Scientist: The target is an ester cyclase from a SAR324 cluster bacterium: MTNSELTEKTLSLFNQANWDEWRKYVTNDATMEDMAAGIKAVGVDEVVGYVQGWKTGFPDMEGTCVNRIDAGDTLVEECTWTGTHTGNIMTPDGGTIPPTGKSVNLKNVLIYEFEGERIKSMKNYLDMMTMMSQLGLAG

The starting minibinder is: MKEEIRRLIEEVAEKLARLVDSGNTSPTLLEAMFAFQAVKSMAKAVLKRDDPSEESLERMIRYLRKLLRAADRMLREERERQ

Modelled complex:
């Protein structure tokens, strides 16, 4: 499996919310950095938790790769993401901000590094201000 | 450490909700809300383990405490504007 096939596979598994299969494609000590939030998930459990979190607020969120630059040990992936805010964005104890029903169309860049045929590290560069604007939270 | 994480999640959530209720719409609050969503989801995944690593538990506590400090700072700033 090439690195491009690997990242396309994990994108497909994210879209399906198939976390049991998704986690098999990252190393046990994998990391995920959210560059906007300043958070680093360390280890497969924290990494799976991070990606699952996006589906909590946007259960129908799906990504499409629009550009993939394979540089060998490093791969850069540009994706678009669509979703509808029908889930909880923030609550005490599982309460909800009422769903806005608003849709998002977002872009990010993921920078990957690999160890064998598994993902070792991911850096997520997302335009947080655009997302907040589309949800009506920054205005 | 698990109980501390649960308490911190509740406390951060409550304080961020107070900021929203006060009409705060700053980019700082919005960033904290999204960071909290990520950290809460990560923490829940760690807490589901029967034997989570001490390092993971400590990391979740650090992130939650950082969010708590940010929320407290924003609440102080709201009071000073009144």
């Amino acid at each position: 499996m090439t690195n491009s096939e690997l990242t396309e596979k994990t994108l497909s598994l994210f879209n399906q919310a198939n976390w049991d299969e998704w986690r098999k494609y990252v190393t046990n000590d994998a990391t995920m950095e959210d560059m906007a939030a300043g958070i680093k998930a360390v280890g497969v459990d924290e990494v799976v938790g991070y990606v699952q979190g996006w589906k909590t607020g946007f259960p129908d969120m799906e990504g499409t790769c629009v550009n993939r630059i394979d540089a060998g040990d490093t791969l850069v992936e540009e994706c678009t993401w669509t979703g509808t805010h029908t889930g909880n964005i923030m609550t005490p104890d599982g309460g909800t901000i009422p769903p806005t029903g608003k849709s998002v169309n977002l872009k990010n860049v993921l920078i990957y590094e690999f160890e064998g045929e598994r993902i070792k590290s991911m850096k997520n560069y997302l335009d947080m201000m655009t997302m907040m604007s589309q949800l009506g939270l920054a205005g | 450490m698990k109980e501390e994480i649960r308490r911190l999640i509740e406390e951060v959530a409550e304080k961020l909700a107070r900021l929203v209720d006060s009409g705060n719409t700053s980019p700082t609050l919005l960033e904290a809300m999204f960071a909290f969503q990520a950290v809460k989801s990560m923490a829940k995944a760690v807490l589901k383990r029967d034997d989570p690593s001490e390092e993971s538990l400590e990391r979740m506590i650090r992130y939650l405490r950082k969010l708590l400090r940010a929320a407290d700072r924003m609440l102080r700033e709201e009071r000073e504007r009144q």

Colleague: All structures and binding outcomes here are computed predictions rather than measurements.

Scientist: The first round is R59K. The binder's Arg59, on helix 3, rests against the target's Val42 and forms a salt bridge with Glu46. What does lysine do?

Colleague: By the score it is far inferior to the starting design, which remains the current lead. No reliable bound arrangement emerges. Lysine keeps the charge, so arginine's reach and broad hydrogen-bonding head probably matter.

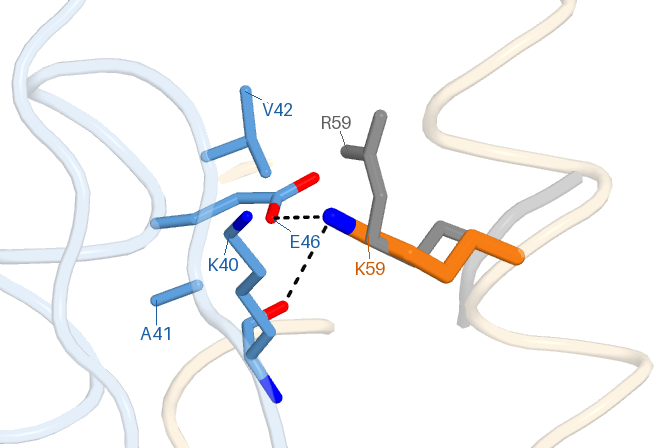
R59K beside target Lys40, Ala41, Val42 and Glu46, with the old side chain in gray, the new one in orange and target residues in blue. Each close-up shows one of several predicted models, with close polar atoms joined by dashes; only those that persist from model to model count as bonds in the text.

Scientist: Next is A35S+A38W+S41G, on helix 2. Ala35 grazes the target's Ala37 and Ile39, Ala38 meets its Tyr50, and Ser41 hydrogen-bonds to its backbone at Gly49 and Gly53.

Colleague: That is inferior to the current lead. Tryptophan reaches widely, including target Ile39, Trp54 and Met128, but glycine gives up the serine's hydrogen bonds. That loss, a looser helix or crowding could be responsible.

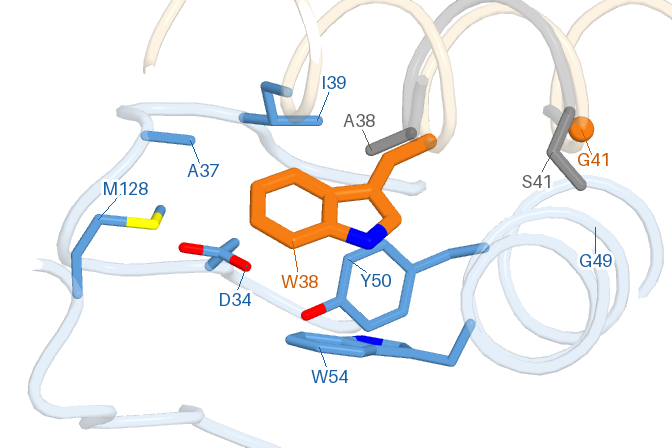
A38W and S41G near target Ile39, Gly49, Tyr50, Trp54 and Met128.

Scientist: And A45G+K48A+M60Q? Ala45 skims the target's Asp45, Gly49 and Gln52, Lys48 has no stable partner, and Met60 leans on target Glu46.

Colleague: The score marks it inferior. Gln60 hydrogen-bonds to Glu46, but the binder's Ser41 loses both backbone bonds. Glycine a turn away may unsettle the helix, though no substitution is isolated.

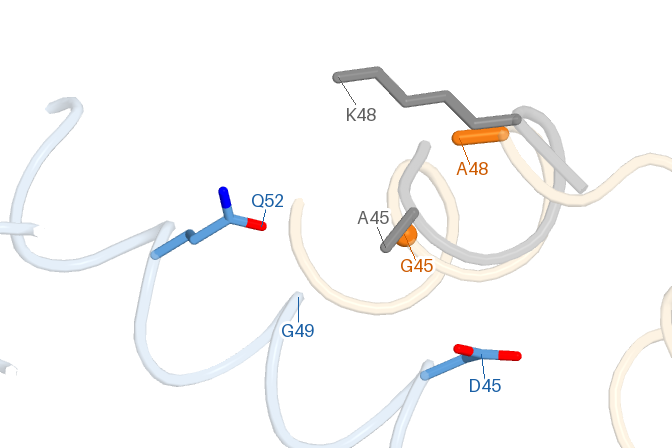
A45G and K48A with target Asp45, Gly49 and Gln52.

Scientist: What about M33F+A45S+R59I? Met33 lies against target Ile97, Ala45 makes those light contacts, and Arg59 has its salt bridge.

Colleague: It is inferior by a wide margin, without a dependable pose. Isoleucine cannot pair with target Glu46, and since even lysine fares badly there, I suspect position 59.

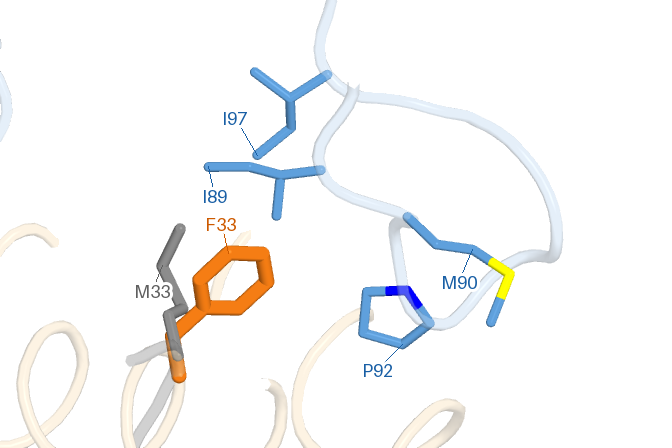
M33F facing target Ile89, Met90, Pro92 and Ile97.

Scientist: Then comes L16I+K40Q+M60G. Leu16, on helix 1, has no lasting target contact, binder Lys40 brushes target Thr91, and Met60 sits against target Glu46.

Colleague: This scores as greatly inferior. Ile16 finds target Ile97 and Gln40 grazes Met90, but Gly60 leaves the interface. Glycine plausibly both removes packing and weakens helix 3.

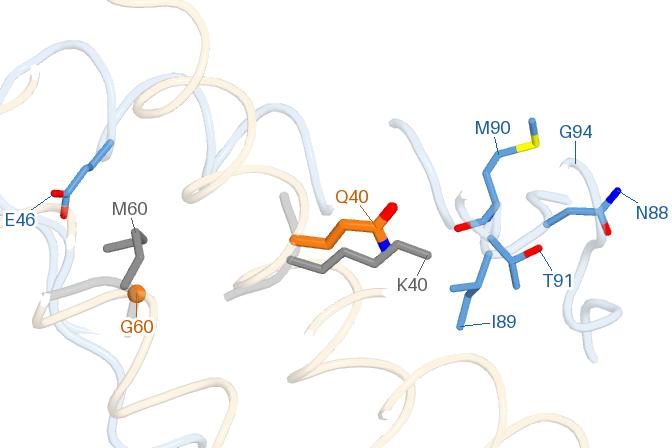
K40Q and M60G with target Glu46, Ile89, Met90 and Thr91.

Scientist: How does Q37M fare? The binder's Gln37 hydrogen-bonds to the backbone of target Gly53.

Colleague: It is superior by the score and becomes the current lead. Met37 nestles against the target's Gly53 and Trp54, although binder Leu30 and Phe34 each lose some packing. A flexible, nonpolar chain beside the tryptophan ring seems worth more than the hydrogen bond.

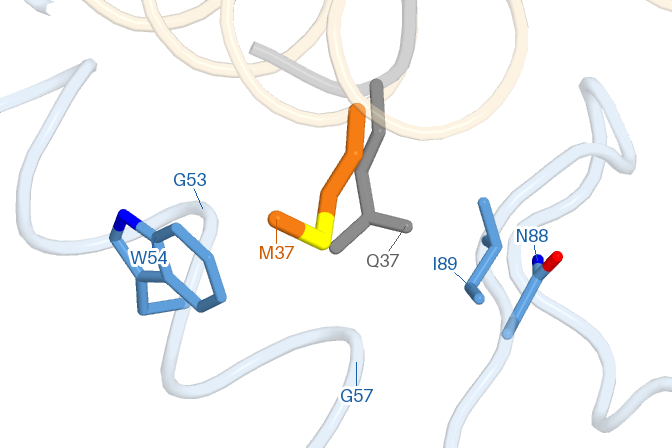
Q37M near target Gly53, Trp54, Gly57 and Ile89.

Scientist: On that background, what of E31D+F36K+Y63W? Glu31 grazes target Met132 and Phe36 has no regular partner. Tyr63 lies on target Ile39 and hydrogen-bonds to the target's Lys40 backbone.

Colleague: The result is far inferior. Trp63 covers target Gly38 and Ile39 without that bond, and binder Met37 slips off Gly53. Losing the tyrosine hydroxyl may hurt, as may disturbing the binder's fold by replacing Phe36.

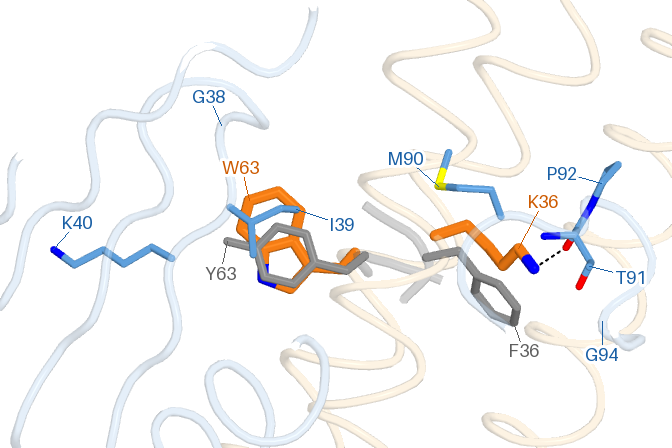
Y63W and F36K with target Gly38, Ile39, Lys40, Thr91 and Pro92.

Scientist: Consider P27Y+A35S+A38L. Pro27 only skims target Met132, Ala35 brushes target Ala37 and Ile39, and Ala38 contacts target Tyr50.

Colleague: The score rates it superior, so all three carry forward in the current lead. Tyr27 lies across the target's Met129 and Met132, Leu38 fits among its Ile39, Tyr50, Gly53 and Trp54, and Ser35 stays peripheral. Covering more nonpolar surface is the likely benefit, but I cannot divide the credit.

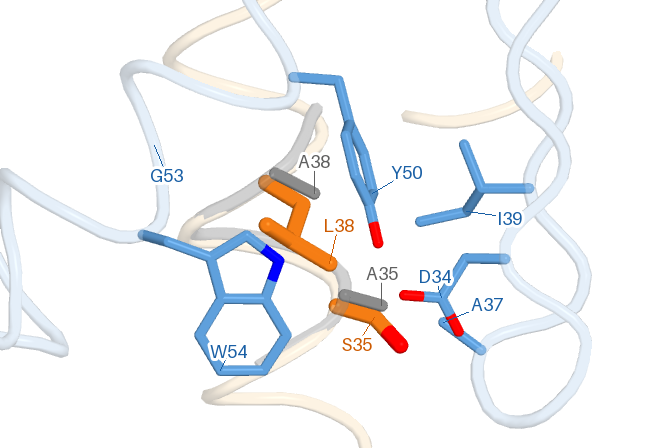
A38L and A35S among target Ala37, Ile39, Tyr50, Gly53 and Trp54.

Scientist: What happens with A45Q? The binder's alanine now just brushes target Asp45 and Gly49.

Colleague: It is about level, so the current lead stays. Gln45 touches the target's Val48 and Gly49 and hydrogen-bonds to Gln52. A bond at the rim may merely replace one with water.

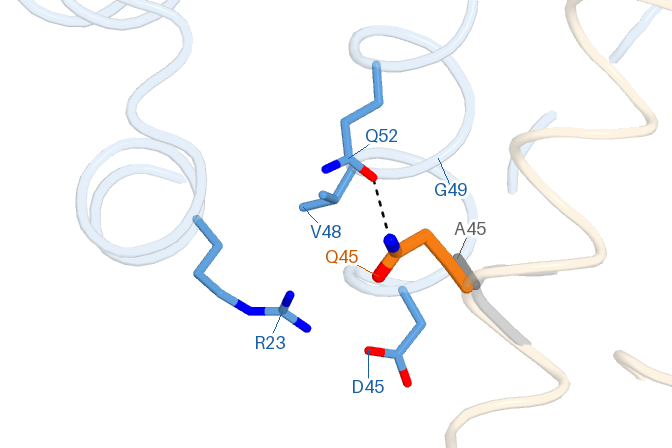
A45Q beside target Asp45, Val48, Gly49 and Gln52.

Scientist: Next, E31Y+M33W+R59I. Glu31 grazes target Met132, Met33 now rests on target Ile89 and Met90, and Arg59 pairs with target Glu46.

Colleague: By the score it is heavily inferior, and no convincing complex forms. That again implicates the loss of Arg59, although the two large rings might also interfere.

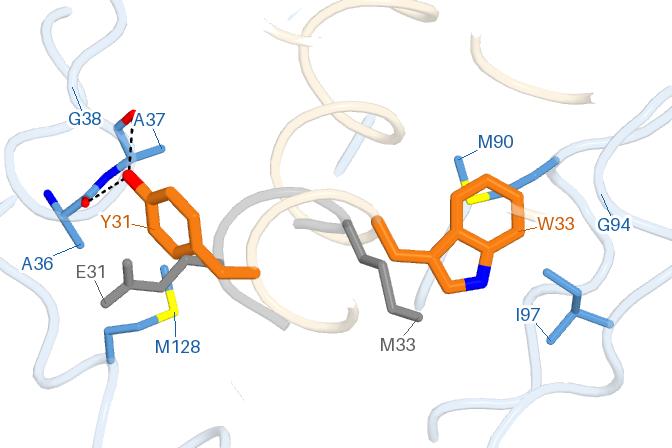
E31Y and M33W near target Ala37, Met90, Ile97 and Met128.

Scientist: And L38N alone? Leu38 is in that pocket of target Ile39, Tyr50, Gly53 and Trp54.

Colleague: The score is essentially unchanged, and leucine stays. Asn38 keeps contact with target Tyr50 and hydrogen-bonds to its backbone, while binder Lys40 gains a bond to the target's Ile89 backbone. These may offset the lost packing, so the site apparently doesn't demand a hydrophobic residue.

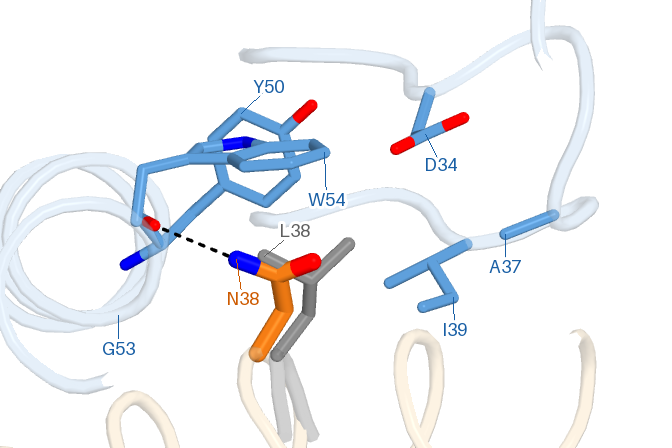
L38N with target Ile39, Tyr50, Gly53 and Trp54.

Scientist: What about T25R+L38I+V46K? Thr25, in a loop, skims target Leu137, Leu38 occupies its pocket, and Val46 abuts target Glu46.

Colleague: That one is far inferior. Ile38 keeps leucine's partners and Arg25 stays marginal. Lys46 forms a salt bridge with Glu46, but the binder's Arg59 loses its packing there. Perhaps the lysine competes with the arginine, though that isn't tested alone.

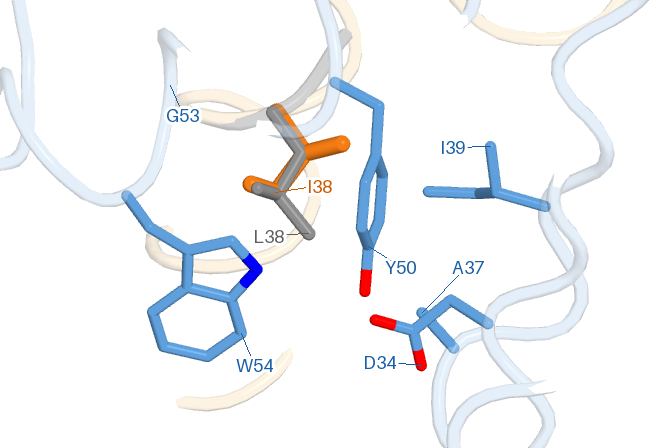
L38I amid target Ile39, Tyr50, Gly53 and Trp54.

Scientist: How about A17N? Ala17, on helix 1, lightly touches target Met90.

Colleague: It roughly ties with the current lead and isn't kept. Asn17 only skims the target's Met90, Gly95 and Thr96, probably too loosely to matter.

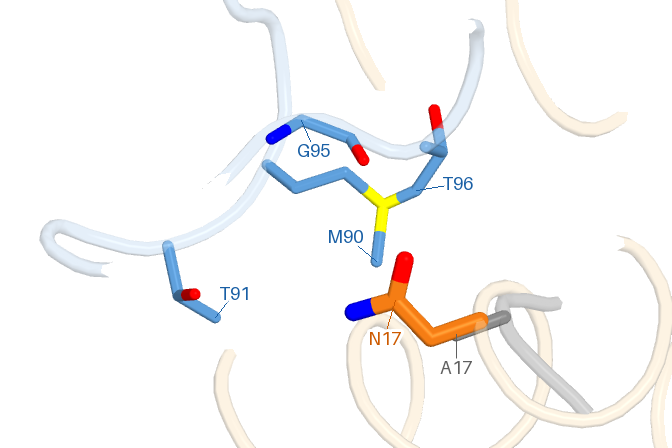
A17N next to target Met90, Thr91, Gly95 and Thr96.

Scientist: Now V39L+S56K+Y63M. Val39 and Tyr63 both press on target Ile39, Tyr63 bonds to the target's Lys40 backbone, and Ser56 hydrogen-bonds to target Glu46.

Colleague: The score places it as inferior. Leu39 keeps its contact, but Lys56 and Met63 make neither hydrogen bond, and binder Arg59 stops packing against Glu46. New bonds from binder Ser35 and Arg59 to the target's backbone apparently don't compensate.

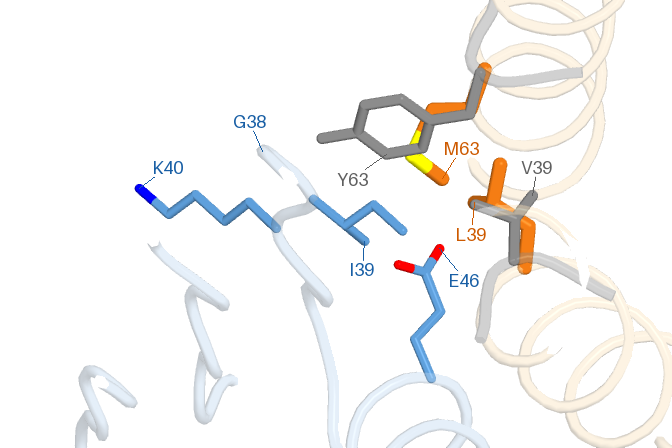
Y63M and V39L by target Gly38, Ile39, Lys40 and Glu46.

Scientist: What does A13R+F34K+L38V do? Ala13 meets target Pro92, Phe34 lies on target Met128 and Met131, and Leu38 is in the pocket.

Colleague: It comes out about even, leaving the current lead in place. Arg13 shifts to target Met90 and Thr91, and Val38 retains Tyr50 and Trp54. Lys34 runs along the target's Trp54 and Met128 and forms a salt bridge with its Asp34, which may repay the loss of the ring.

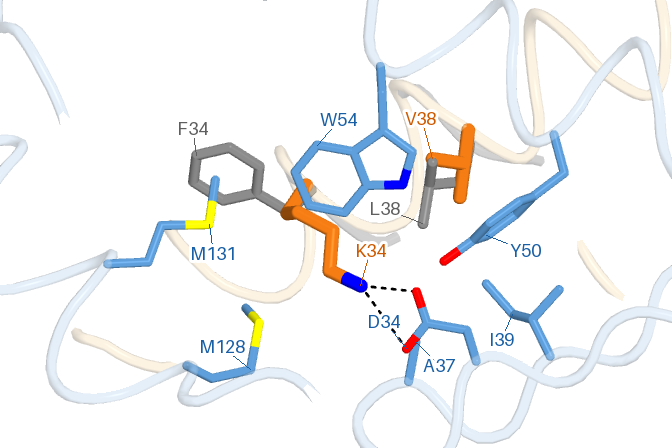
F34K and L38V near target Asp34, Tyr50, Trp54, Met128 and Met131.

Scientist: And L30M+L38N+K40N? Leu30 contacts target Met132 and Leu137, Leu38 sits by target Tyr50 and Trp54, and binder Lys40 grazes target Thr91.

Colleague: Neither superior nor inferior, so it isn't adopted. Met30 keeps only Met132, Asn38 again bonds to the Tyr50 backbone, and Asn40 has no consistent partner. The lost contacts look dispensable.

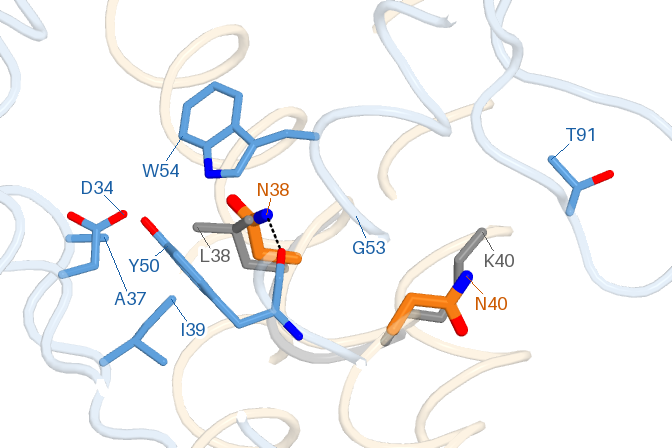
L38N and K40N with target Ile39, Tyr50, Trp54 and Thr91.

Scientist: What of V20S? Val20, on helix 1, rests on target Met90.

Colleague: The score hardly moves, and valine stays. Ser20 merely brushes target Ile97, while binder Phe34 picks up Met132. The Met90 contact probably contributes little.

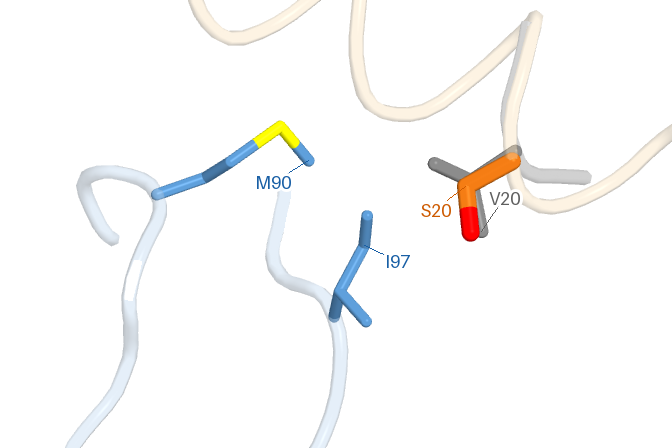
V20S beside target Met90 and Ile97.

Scientist: Which design is best overall?

Colleague: The one carrying P27Y+A35S+Q37M+A38L, which is superior to the start by the score and has a confidently predicted interface: MKEEIRRLIEEVAEKLARLVDSGNTSYTLLEAMFSFMLVKSMAKAVLKRDDPSEESLERMIRYLRKLLRAADRMLREERERQ

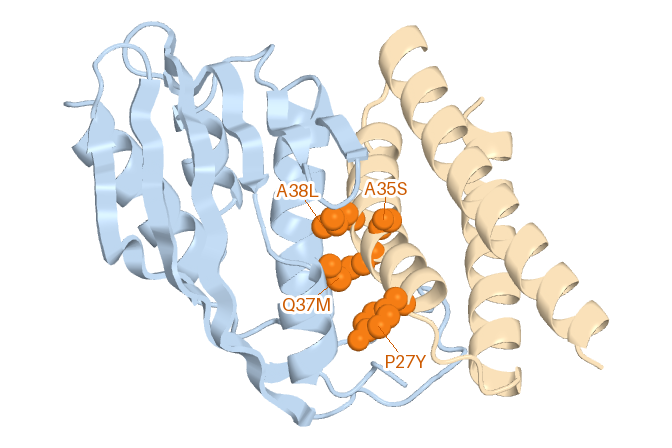
The whole final complex, with the target in pale blue, the binder in pale orange and side chains that differ from the start as orange spheres.

Scientist: So what does this target want from a binder?

Colleague: The predictions favor arginine at binder position 59, paired with target Glu46 and flanked by Ser56, Met60 and a nonpolar Val46. They also favor keeping Ser41 and Tyr63, whose hydroxyls can bond to the target's backbone, though that evidence comes from combined substitutions.

Along helix 2, they favor methionine at 37 against target Trp54, and Tyr27 over the target's methionines together with Leu38. Position 38 also accepts asparagine or, alongside other changes, valine, and position 34 can take lysine in that same valine combination. Extra contacts from positions 17 and 45 bring no predicted gain.

The clearest thing to avoid is replacing Arg59, even with lysine. Glycine in the interface helices, large rings at 33 or 38 and lysine at 46 or 56 appear only in inferior combinations, so they warrant caution too.